Nanobody replacements against a bacterial mannose-6-phosphate isomerase

The target is a bacterial mannose-6-phosphate isomerase of the cupin superfamily: MSEAVVSPVQRVRTVPKPWGHEEIFALVEGRFCGKTLHVKAGHSLSLQYHEVKEEVIAVQSGNALVEVGPDATALTELRLGPGDSLHLPPGMVHRVTAIDDLVLLEASTTELDDVVRLEDRYGREGTSAP

The starting nanobody, numbered sequentially, is: QVQLQESGGGSVQAGGSLRLSCVASGSILDILLMDWYRQAPGKQRELVAGILSSGSATYGDFVKGRFTISRDNAKNTVYLQMDSLKPEDTAVYYCAALIRITAPFAERYWGHGTQVTVSS

All structures and binding outcomes here are computed predictions, with no measured affinities behind them.

Do D to I at position 35, S to R at 53 and A to N at 106 help or harm the binder?

Prediction: They harm binding. CDR1 loses the salt bridge from D35 to target R79, which isoleucine cannot form. R53 in CDR2 pairs with target E77 and N106 in CDR3 hydrogen-bonds to target E67, but the pose shifts and several packing contacts go. The starting design remains the template.

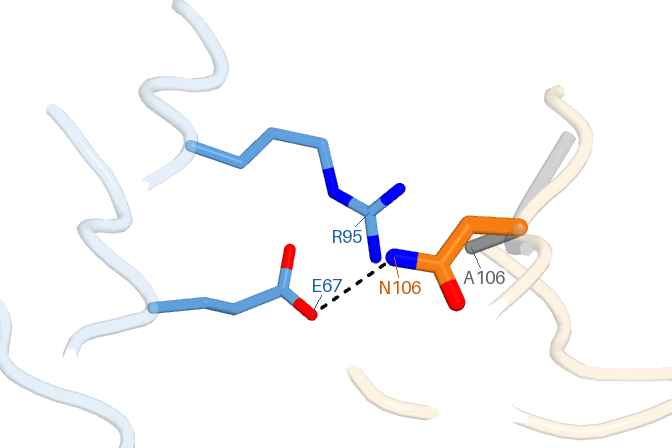
A to N at 106 near target E67 and R95, with the old binder overlaid on the new pose, the old side chain gray, the new orange and target residues blue. Each close-up shows one of several predicted models, with close polar atoms joined by dashes; the description keeps to bonds found in a majority of the models.

With T to W at position 58, is the mutant a stronger or weaker binder than the template?

Prediction: Stronger. This CDR2 threonine only grazes target R79, whereas tryptophan lies against both R79 and I99. The added packing apparently outweighs losing the D35 salt bridge and the hydrogen bond from S53 to target E77. This mutant becomes the template.

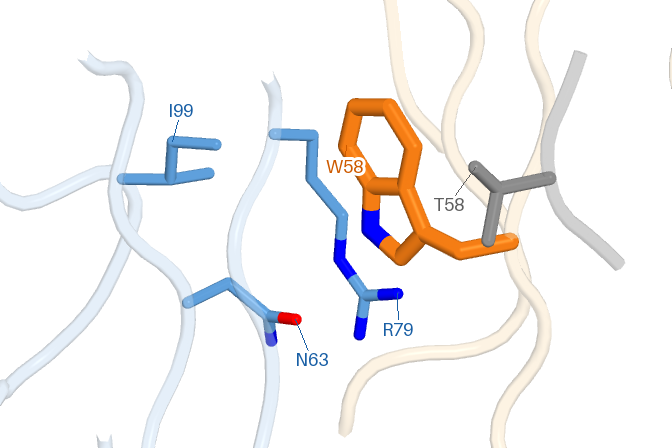
T to W at 58, with target N63, R79 and I99.

Would you keep or drop a mutant with S to R at position 56, P to D at 104 and F to Y at 105?

Prediction: Keep it; binding improves. The pose shifts, and CDR3 leaves target E119 to R121. D104 now bonds backbone to backbone with target S44, Y105 rests against target G42 and H43, and binder R100 gains a hydrogen bond to S44. R56 in CDR2 makes only light contact. The new CDR3 seating may explain the gain, though no replacement is isolated. All three enter the template.

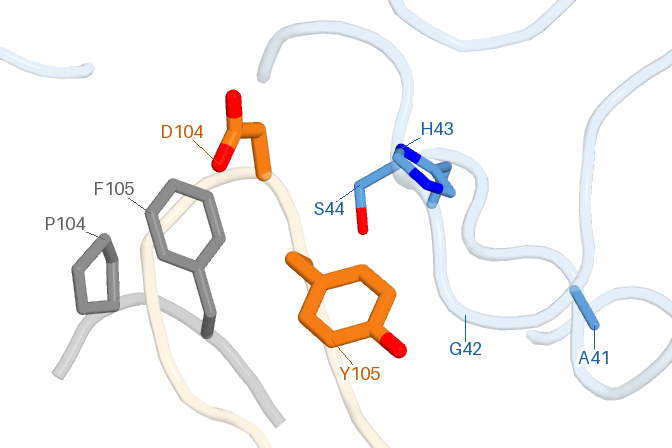
F to Y at 105 and P to D at 104 near target A41 to S44, with the old binder overlaid on the new pose.

Do A to P at position 103, D to P at 104 and Y to H at 105 weaken binding?

Prediction: Yes, greatly, and the mutant cannot be placed reliably on the target. In the template, these CDR3 residues make backbone bonds to target R95 and S44 and cover G42 and H43. Proline lacks an amide hydrogen and stiffens the chain, so two in a row may distort the loop, though histidine could also contribute.

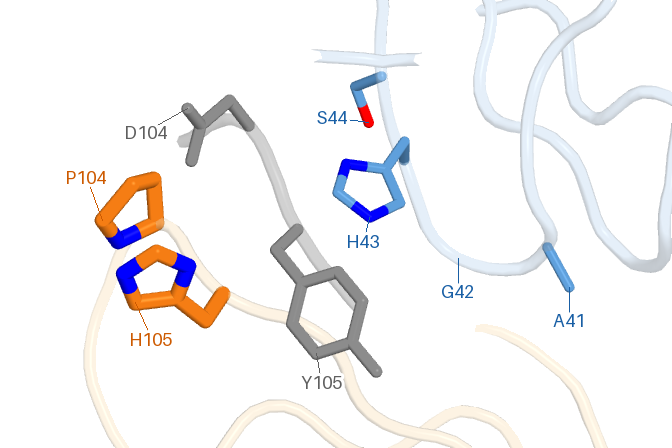
Y to H at 105 and D to P at 104, overlaid on the template's pose near target A41 to S44.

Rank the template against a mutant with W to E at position 58, L to M at 98 and A to W at 106. Which binds more strongly?

Prediction: The template. E58 still contacts target R79 but loses I99, which M98 in CDR3 touches as leucine did. W106 keeps the backbone bond to target G42 and adds a hydrogen bond to S44. However, the pose shifts and binder R100 loses its links to target S44 and E67, a plausible cause of the decline.

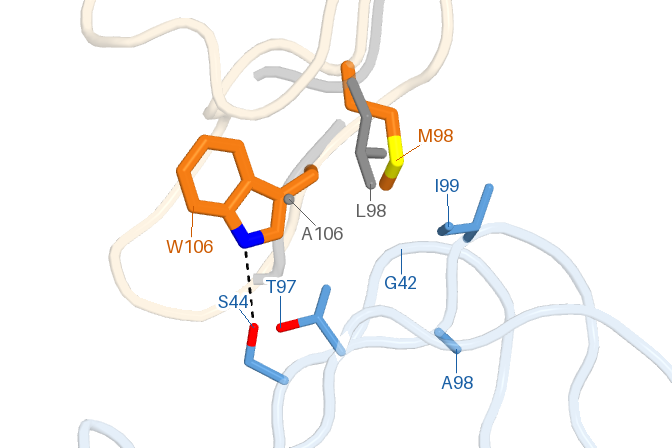
A to W at 106 and L to M at 98, with target G42, S44 and T97 to I99.

Say we introduce S to N at position 54, I to R at 101 and R to M at 108. Gain, loss or no real change?

Prediction: No real change in binding. N54 in CDR2 hydrogen-bonds to target T76 and the E77 backbone, where serine had no lasting contact. In CDR3, M108 loses arginine's bond to the target I99 backbone, and neither residue at 101 holds a contact. Gains and losses may cancel, and the template stays.

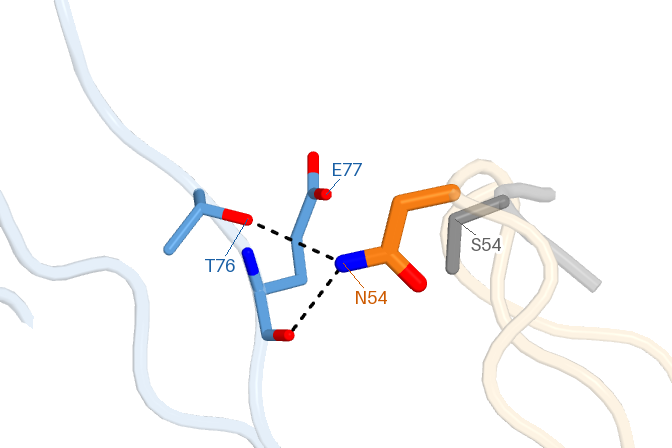
S to N at 54, with target T76 and E77.

Do L to G at position 33, L to M at 98 and R to K at 100 help or harm?

Prediction: They harm binding severely, leaving no dependable pose. Glycine removes the CDR1 side chain that meets target I99. Lysine keeps the positive charge but lacks the branched tip with which binder R100 links target S44, E67 and T97. Either loss could matter, and M98 cannot be judged separately.

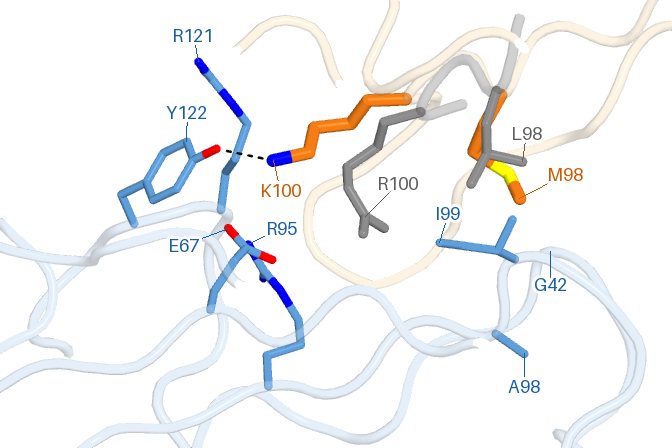
R to K at 100 and L to M at 98, with target residues including E67, R95 and I99.

With L to P at position 33, L to F at 98 and Y to F at 105, is the mutant stronger or weaker?

Prediction: A much weaker binder. P33 meets target L65 instead of I99, while both phenylalanines retain their predecessors' contacts. Binder D30 comes near the like-charged target E67, and binder R108 loses its bond to the I99 backbone. Proline may reshape CDR1, but its share is uncertain.

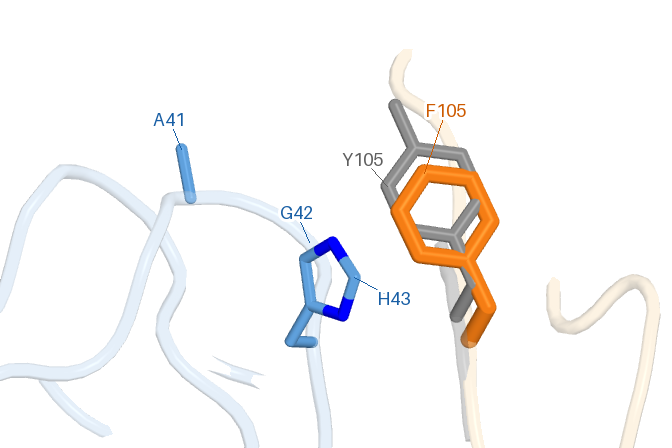
Y to F at 105, with target A41, G42 and H43.

Would you keep or drop L to T at position 29, S to N at 54 and W to T at 58, taken together?

Prediction: Keep them; binding improves. N54 hydrogen-bonds to target T76 and E77. T58 gives up target I99 but keeps R79, which regains its salt bridge with binder D35 and now touches framework L47 and CDR2 L52. The smaller threonine may let these neighbors close in, though credit cannot be divided. Position 29 in CDR1 has no stable contact before or after. This is the new template.

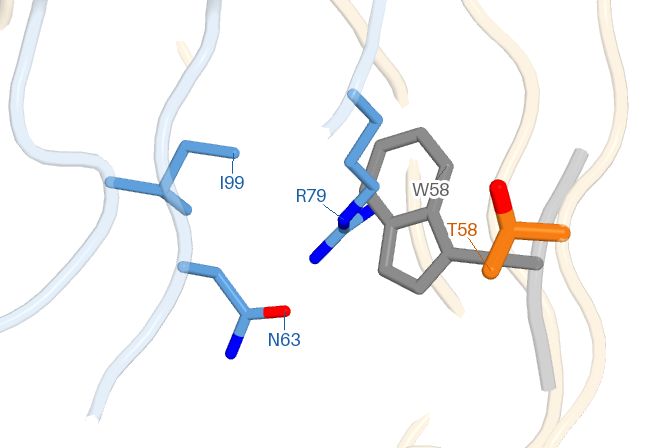
W to T at 58, with target N63, R79 and I99.

Does R to M at position 108, on its own, weaken binding?

Prediction: No, binding looks unaffected. Arginine lies against target I99 and methionine merely brushes it, so neither close contact nor positive charge seems essential here. The template keeps R108.

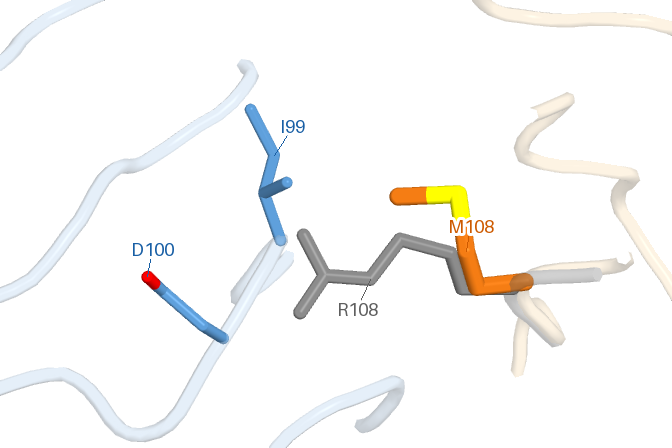
R to M at 108, with target I99 and D100.

Rank R to H at position 100 against the template. Which binds more strongly?

Prediction: The template. The shorter, mostly neutral histidine loses the salt bridge to target E67 and the hydrogen bonds to S44 and T97, and only skims R121. Binder A103 also loses its backbone bond to target R95. Arginine's network seems worth its closeness to the positive R95.

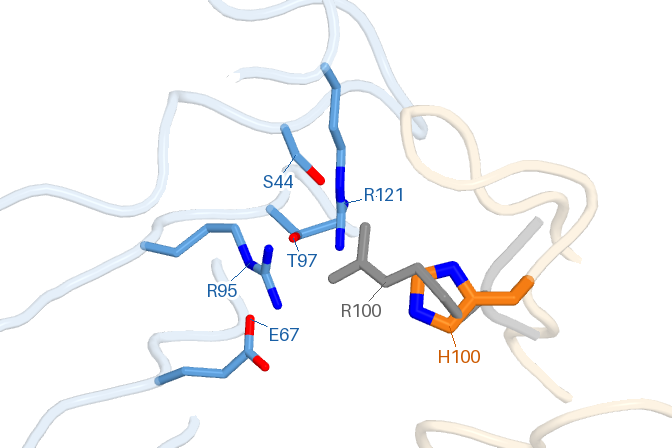
R to H at 100, with target S44, E67, R95, T97 and R121.

Say we introduce D to E at position 104. Gain, loss or no real change?

Prediction: No real change in binding. The bond to target S44 runs between backbones, which likely explains why a longer side chain matters little. D104 stays.

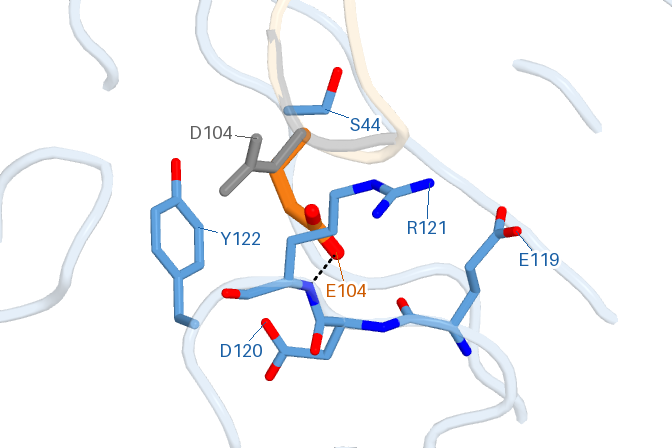
D to E at 104, with target S44 and E119 to Y122.

Does R to Y at position 100 help or harm?

Prediction: It harms binding. Tyrosine hydrogen-bonds to target E67 and T97, but the salt bridge and S44 link disappear, as does the bond from binder A103 to target R95. Reaching E67 without a positive charge appears insufficient.

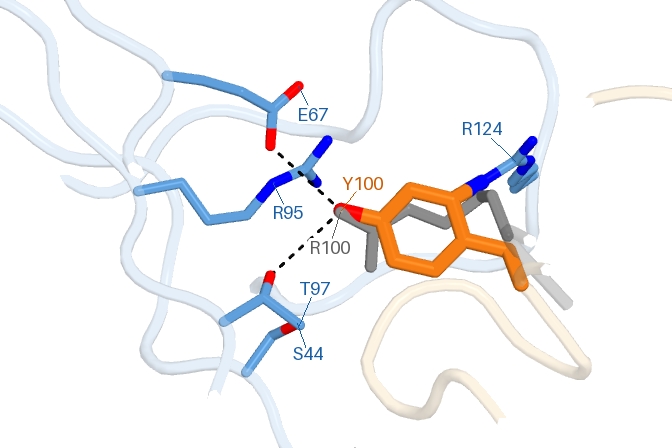
R to Y at 100, with target S44, E67, R95, T97 and R124.

With L to S at position 32, A to P at 103 and D to A at 104, is the mutant stronger or weaker?

Prediction: Neither; it binds equivalently. S32 in CDR1 loosens contact with target L65, which binder L98 now touches. P103 and A104 preserve the backbone bonds to target R95 and S44. Proline at 103 is thus tolerated here, and 104 apparently needs no charge. The template is unchanged.

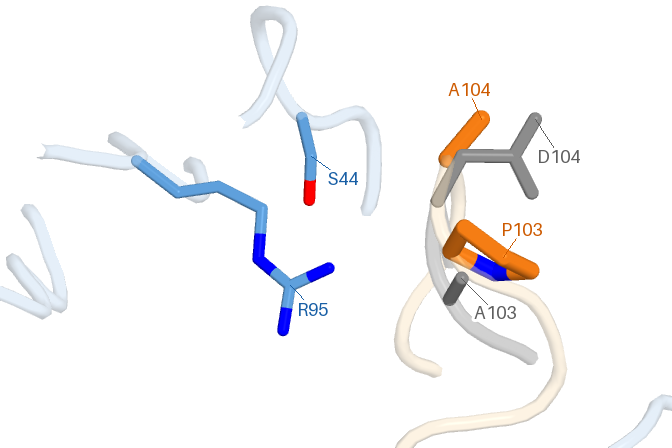
D to A at 104 and A to P at 103, with target S44 and R95.

Would you keep or drop D to Y at position 35?

Prediction: Drop it; binding suffers badly. Tyrosine loses the salt bridge to target R79 and finds no lasting partner, while binder L47 and L52 also lose R79. An earlier mutant improved without this bridge, so bulk disrupting the surrounding contacts may matter alongside charge.

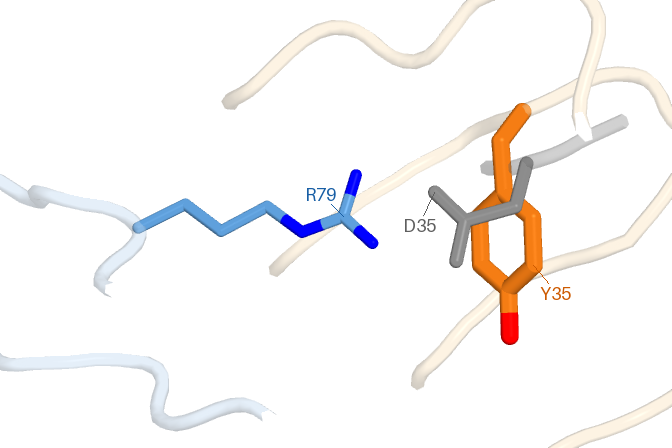
D to Y at 35, with target R79.

Does R to Y at position 108 weaken binding?

Prediction: Yes. Tyrosine still meets target I99, but binder L47 and T58 lose contact with target R79. Since methionine is tolerated, the rigid ring is a likelier cause than lost charge, though the local contacts do not explain it.

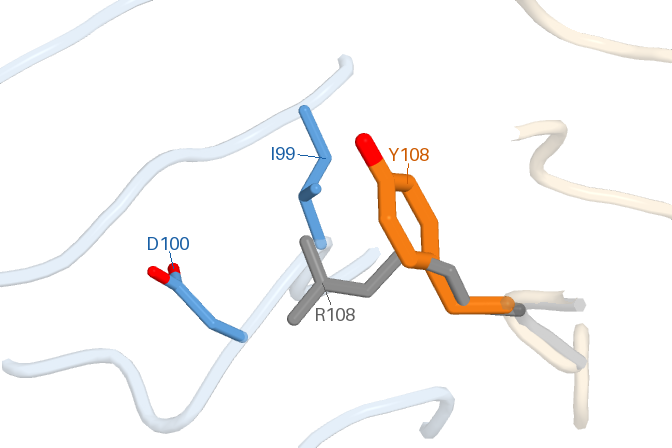
R to Y at 108, with target I99 and D100.

Rank L to F at position 33 against the template. Which binds more strongly?

Prediction: The template. Phenylalanine keeps target I99 and reaches R79, but binder L47 and T58 lose R79, and binder L52 loses target L65. The larger ring probably crowds this patch.

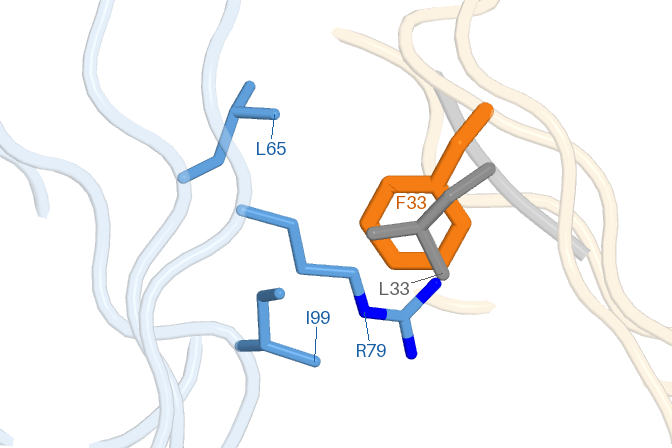
L to F at 33, with target L65, R79 and I99.

The best design overall carries L to T at 29, S to N at 54, S to R at 56, P to D at 104 and F to Y at 105, with threonine restored at 58. It is predicted to bind far better than the start, with a confidently modelled interface: QVQLQESGGGSVQAGGSLRLSCVASGSITDILLMDWYRQAPGKQRELVAGILSNGRATYGDFVKGRFTISRDNAKNTVYLQMDSLKPEDTAVYYCAALIRITADYAERYWGHGTQVTVSS

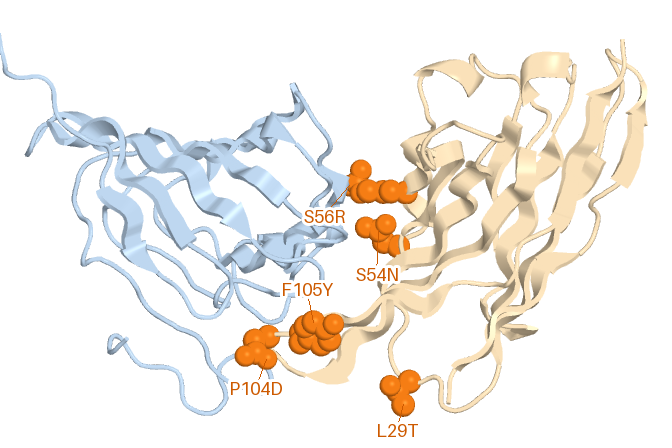
The whole final complex, with the target pale blue, the binder pale orange and side chains that differ from the start as orange spheres.

Against this target, the predictions favor arginine at binder position 100, linking target E67, S44 and T97, and aspartate at 35, pairing with target R79 amid binder L47, L52 and T58. They favor leucine at 33 against target I99. Binder N54 bonding to target T76 and E77, R56 beside E77 and L78, and Y105 over G42 and H43 belong to improved mutants, though none is tested alone. Binder positions 103, 104 and 106 bond through their backbones to target R95, S44 and G42, so loop shape seems more important there than side-chain identity.

The predictions argue against aromatic replacements at binder positions 33, 35, 100 and 108. They also counsel caution with glycine or proline at 33 and with paired prolines at 103 and 104, each seen only alongside other replacements.